# Changing a minibinder against a Caenorhabditis japonica death domain-containing protein

Our target is a death domain-containing protein from Caenorhabditis japonica.

Target sequence: MGEPLNLSQITLISFMKRDILQQICDILDTDNTWETIAAYMPGIHLKDVEACKKFASFSQSPSKLLLRVWCAKGYTTNHLYQLFAKTKLIRLMRIIKPEVNEKFYYLEDKVLNLSKKSTKPKVNPPGSQSASRCKKTESKESSPAPTQSTS

Starting binder: EEEEEEEEEEEEYVKKERFEIYQILRKNKDKISSKGMVLTIILLDALEDENFEKFFKMFKKFENYVKKSGNPILSEIYRIFRRVYRFLRRRRR

Every structure and binding outcome we discuss is a computer prediction, not a measurement.

## Round 1: I41V

I41V, in the binder's second helix, is predicted to be very helpful and becomes the current lead. Isoleucine packs against the target's Leu65, Arg68 and Val69; valine, one carbon smaller, lets go of Leu65. Meanwhile, binder Ser34 gains contact with target Asp48, so perhaps less bulk lets the helix settle better.

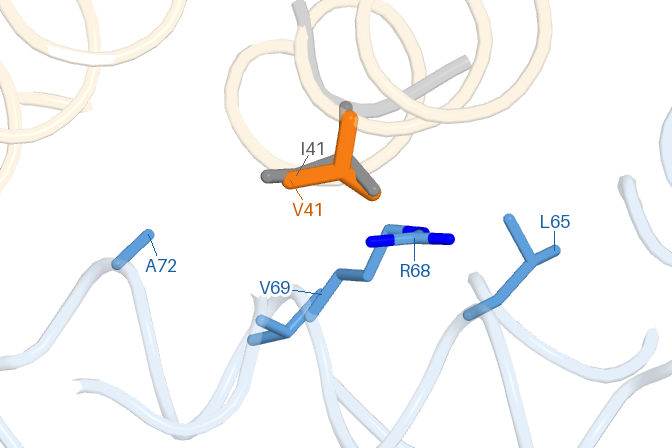
I41V beside target Leu65, Arg68, Val69 and Ala72, with the old side chain gray, the new one orange and target residues blue. These views use one predicted model apiece and draw its polar contacts as dashes; the text goes by what most predictions agree on, which may be fewer bonds.

## Round 2: Y22V

Y22V, in the first helix, is predicted to be very harmful. The tyrosine hydrogen-bonds to target Ser14 and lies against Phe15, Cys71 and Ala72. Valine reaches only Phe15, probably leaving empty the space the ring filled.

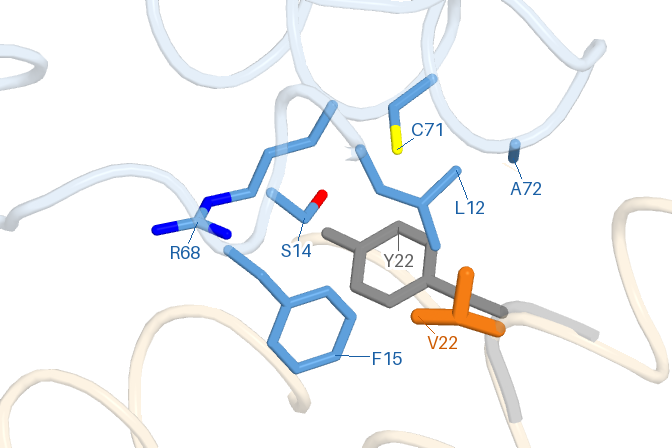
Y22V with target Ser14, Phe15, Cys71 and Ala72.

## Round 3: R18Q, V38R and I42P

Together, R18Q, V38R and I42P are predicted to do great harm, and the binder cannot be placed with confidence. In the current lead, Arg18 touches target Phe15, while Val38 and Ile42 cover target Phe55. A charge on that greasy patch and a proline inside a helix are both plausible culprits, but we cannot separate the changes.

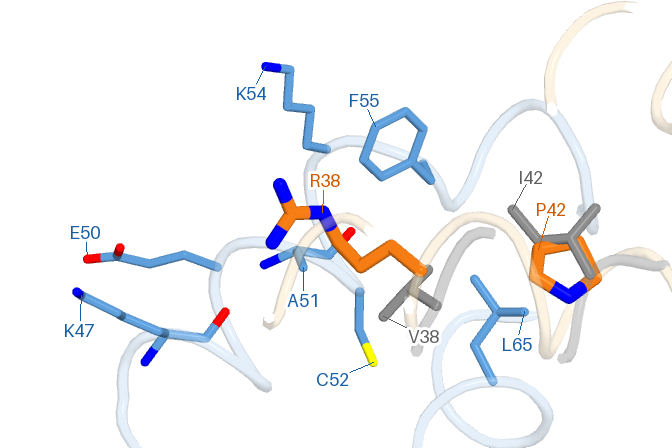
V38R and I42P, laid onto the earlier design's pose, near target Ala51, Phe55 and Leu65.

## Round 4: S34L

The prediction for S34L, in the second helix, is strongly harmful. Serine hydrogen-bonds to both the side chain and backbone of target Asp48. Leucine's side chain cannot make such bonds and keeps only the contact with target Lys47, suggesting that a small polar group matters here.

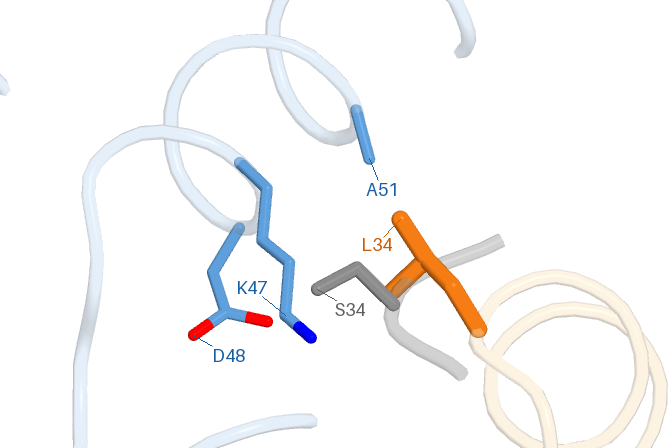
S34L beside target Lys47, Asp48 and Ala51.

## Round 5: F19Y

F19Y, in the first helix, is predicted to be harmless but no improvement, so we leave it behind. Either ring rests on target Phe15, and tyrosine also reaches Leu12. Apparently there is room for the hydroxyl.

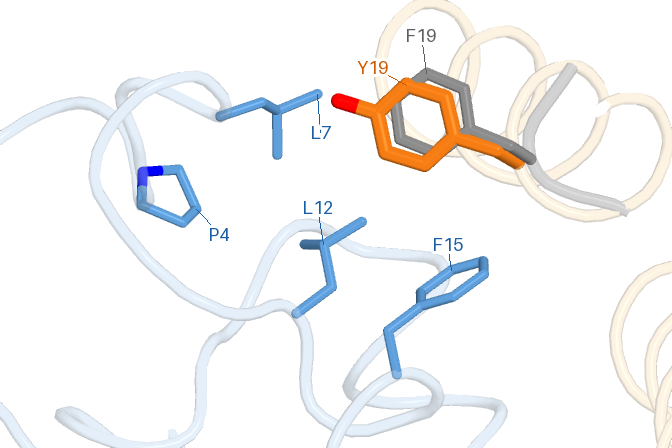
F19Y near target Leu12 and Phe15.

## Round 6: L25Y

With L25Y, also in the first helix, we get a very harmful prediction. Leucine sits against the target's small Ala72, whereas the tyrosine variant has no dependable placement. The ring may simply not fit there.

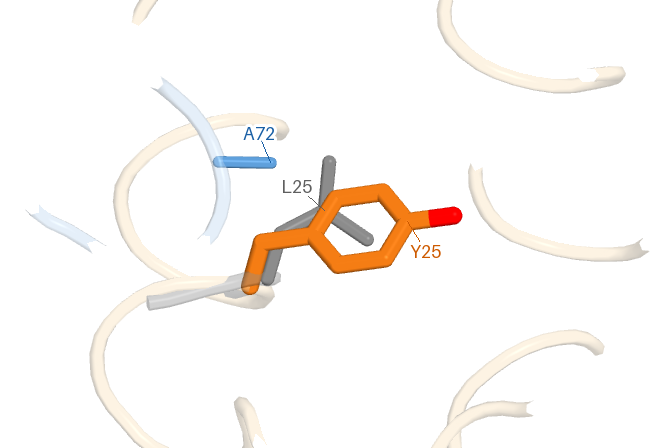
L25Y beside target Ala72.

## Round 7: R26I

R26I, in the first helix, is predicted to be helpful and becomes the current lead. Arginine touches target Gly74, and its backbone hydrogen-bonds to that of Ala72. Isoleucine keeps these contacts and also packs against target Leu12 and Ala72, a nonpolar surface that likely suits an uncharged side chain.

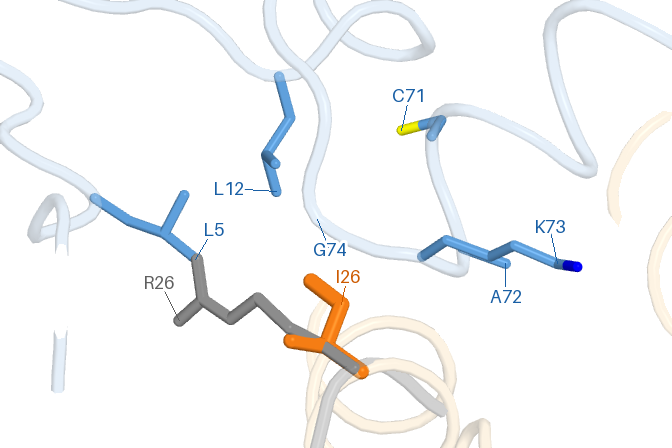
R26I among target Leu12, Ala72 and Gly74.

## Round 8: L25I

L25I is predicted to be highly harmful. Isoleucine still touches target Ala72, but its binder neighbor Ile26 loses both its packing and its backbone bond there. Taken with the tyrosine result, this suggests that leucine's particular shape helps seat the helix.

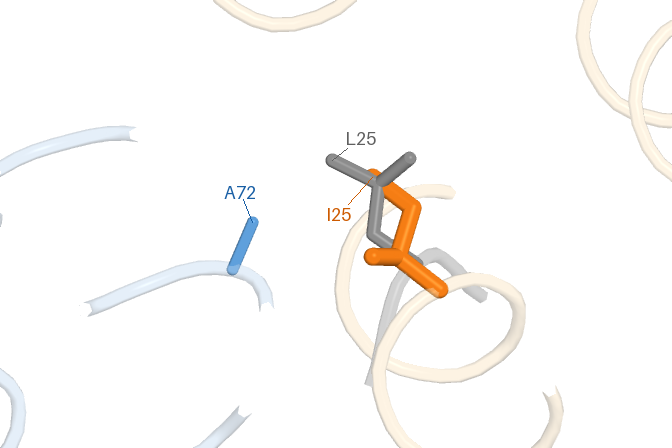
L25I against target Ala72.

## Round 9: Q23F, K29E and E48Y

The combination of Q23F, K29E and E48Y is predicted to be very harmful. Binder position 23 makes no lasting target contact either way. In the binder's loop, Glu29 trades a hydrogen bond to the backbone of target Lys73 for a salt bridge with its side chain. In the second helix, Tyr48 gains contacts with target Met16, Arg18 and Leu21, but gives up glutamate's salt bridge to Arg68. This round alone cannot assign the blame.

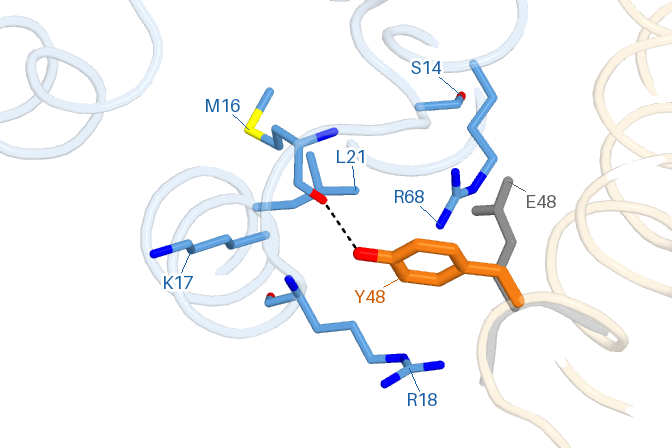
E48Y among target Met16, Arg18, Leu21 and Arg68.

## Round 10: E48Y

On its own, E48Y is predicted to do severe harm. Tyrosine packs against target Arg18, Leu21 and Arg68, but the salt bridge goes, and binder Ser34 loosens its hold on target Asp48. Extra packing seems a poor substitute for a negative charge between arginines.

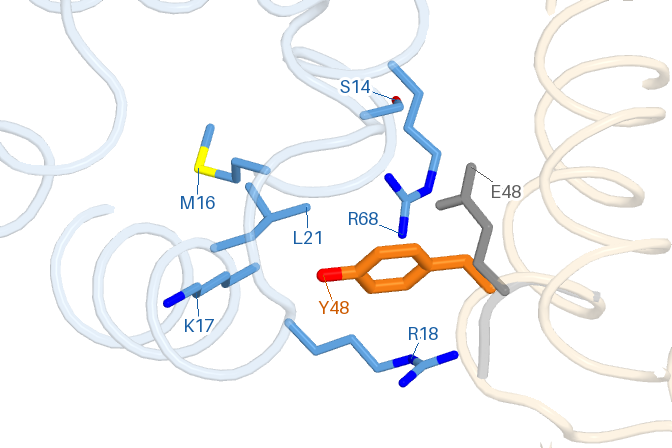
E48Y with target Arg18, Leu21 and Arg68.

## Round 11: I26V, D45M and K54Q

I26V, D45M and K54Q, made together, are predicted to be harmful. Binder Val26 falls short of target Leu12. In the second helix, Met45 offers packing in place of aspartate's hydrogen bond to target Ser59 and salt bridges to Lys64 and Arg68. In the third, Gln54 keeps the bond to the backbone of target Phe58. Either the lost packing or the lost polar contacts could be responsible.

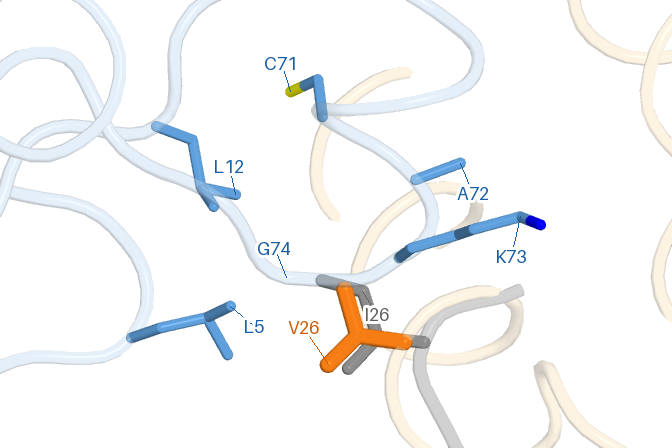
I26V near target Leu12, Ala72 and Gly74.

## Round 12: S34Q

For S34Q, the predicted effect is harmful. Glutamine still hydrogen-bonds to the side chain of target Asp48 but misses its backbone, and binder Met37 loses touch with target Val69. Polarity alone seems insufficient; serine's short reach probably matters too.

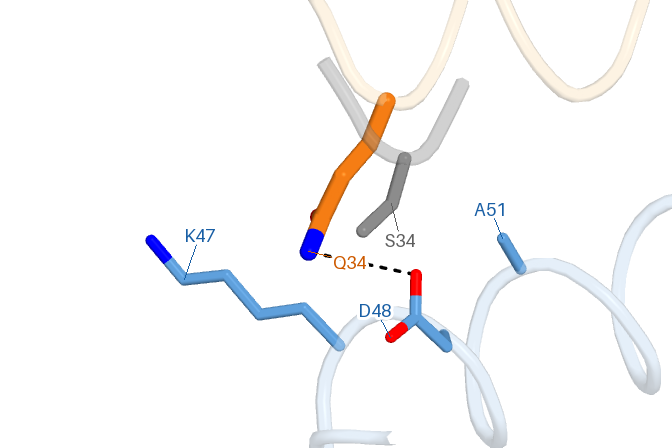
S34Q beside target Lys47 and Asp48.

## Round 13: E48R

E48R is predicted to be very harmful. The new arginine hydrogen-bonds to the target backbone at Ser14 and Met16, but brings positive charge close to target Arg18 and Arg68. Like tyrosine, it forfeits the salt bridge, and it likely adds repulsion.

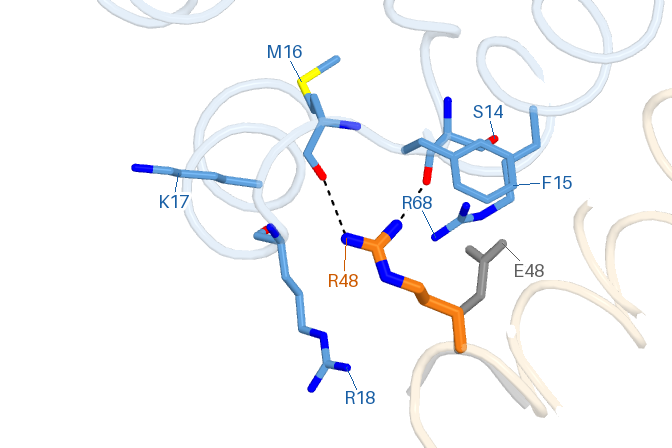
E48R near target Ser14, Met16, Arg18 and Arg68.

## Round 14: K54R

K54R, in the third helix, comes out as harmless in the prediction, with no gain, and is not kept. Lysine and arginine are both long and positive, and both hydrogen-bond to the backbone of target Phe58.

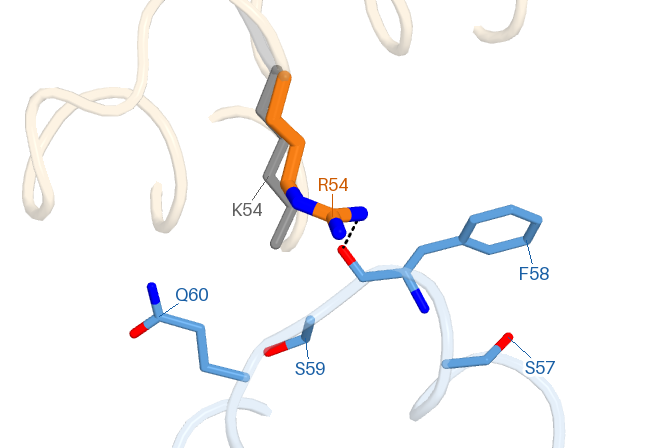
K54R beside target Phe58 and Ser59.

## Round 15: R18Y, D49G and R83E

As a set, R18Y, D49G and R83E are predicted to be helpful, and all pass into the current lead. Binder Tyr18 keeps the contact with target Phe15 and adds a hydrogen bond to Arg68. Binder Gly49 gives up aspartate's salt bridge to target Lys64, while position 83, in the fourth helix, has no steady contact before or after. Binder Glu48 also gains a salt bridge to target Arg18. Removing positive charge near the target's arginines may help, but no single change can take the credit.

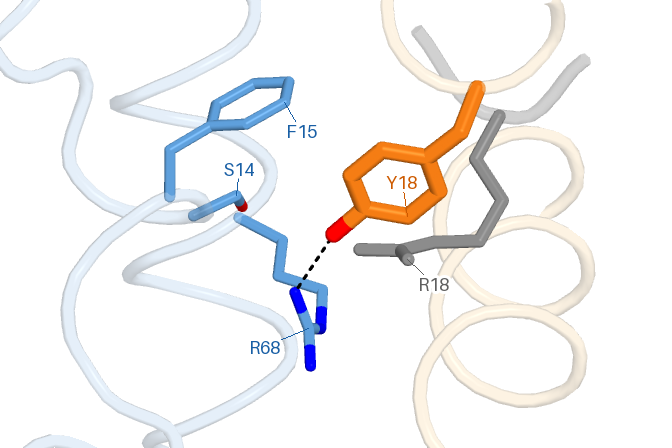
R18Y with target Phe15 and Arg68.

## Round 16: E48Y

Made in this new background, E48Y is predicted to be harmful. Glutamate now pairs with both target Arg18 and Arg68, while tyrosine retains only the hydrogen bond from its own backbone to Arg18. Again, the charge appears to matter.

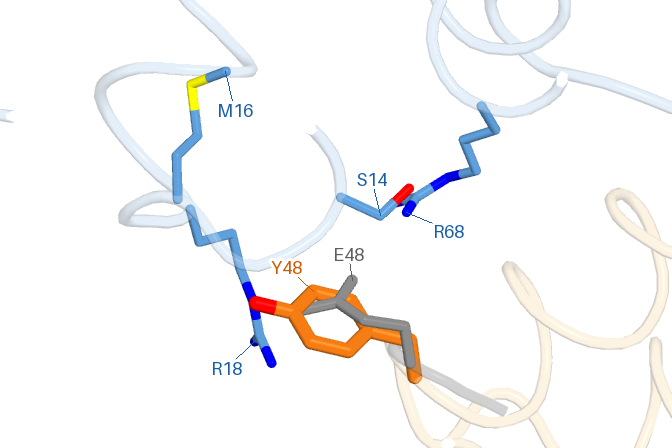
E48Y near target Arg18 and Arg68.

## Round 17: K54V

K54V is predicted to be harmless, though no better, so the current lead stands. Valine drops the bond to the backbone of target Phe58 and only grazes that residue. That bond therefore seems dispensable.

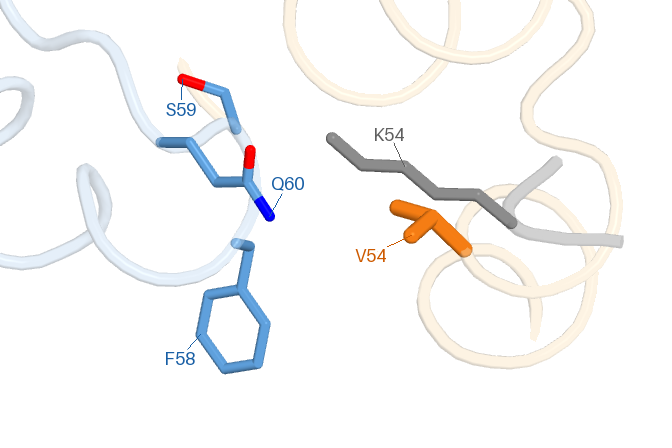
K54V near target Phe58.

## The resulting design

The best design carries R18Y, R26I, I41V, D49G and R83E. It is predicted to be far better than the start, with a confidently modelled interface.

Final binder: EEEEEEEEEEEEYVKKEYFEIYQILIKNKDKISSKGMVLTVILLDALEGENFEKFFKMFKKFENYVKKSGNPILSEIYRIFREVYRFLRRRRR

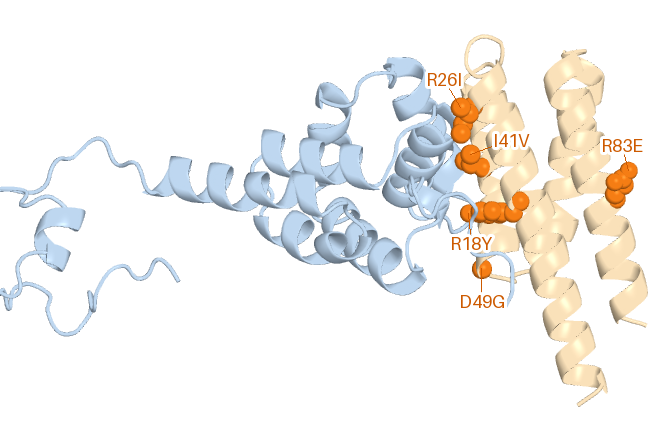
The whole final complex, with the target pale blue, the binder pale orange and side chains that differ from the start as orange spheres.

## What this target wants

The predictions favor an interface carried mainly by the binder's first two helices. On the first, they favor Tyr22 spanning target Ser14, Phe15, Cys71 and Ala72, Leu25 against Ala72, and a nonpolar Ile26 reaching Leu12. Binder Tyr18 fits too, although its benefit is untested alone.

On the second helix, they favor a small hydrogen-bonding Ser34 at target Asp48, a compact Val41 against Arg68 and Val69, and a negative Glu48 between the target's Arg18 and Arg68. Binder Val38 and Ile42 cover target Phe55, and binder Asp45 pairs with Arg68; these are worth keeping, though we only see them changed in combinations.

Binder position 19 accepts either ring tried, and position 54 is forgiving. The predictions argue against shrinking Tyr22, reshaping Leu25, enlarging Ser34 or removing Glu48's charge, even when the replacement makes new contacts.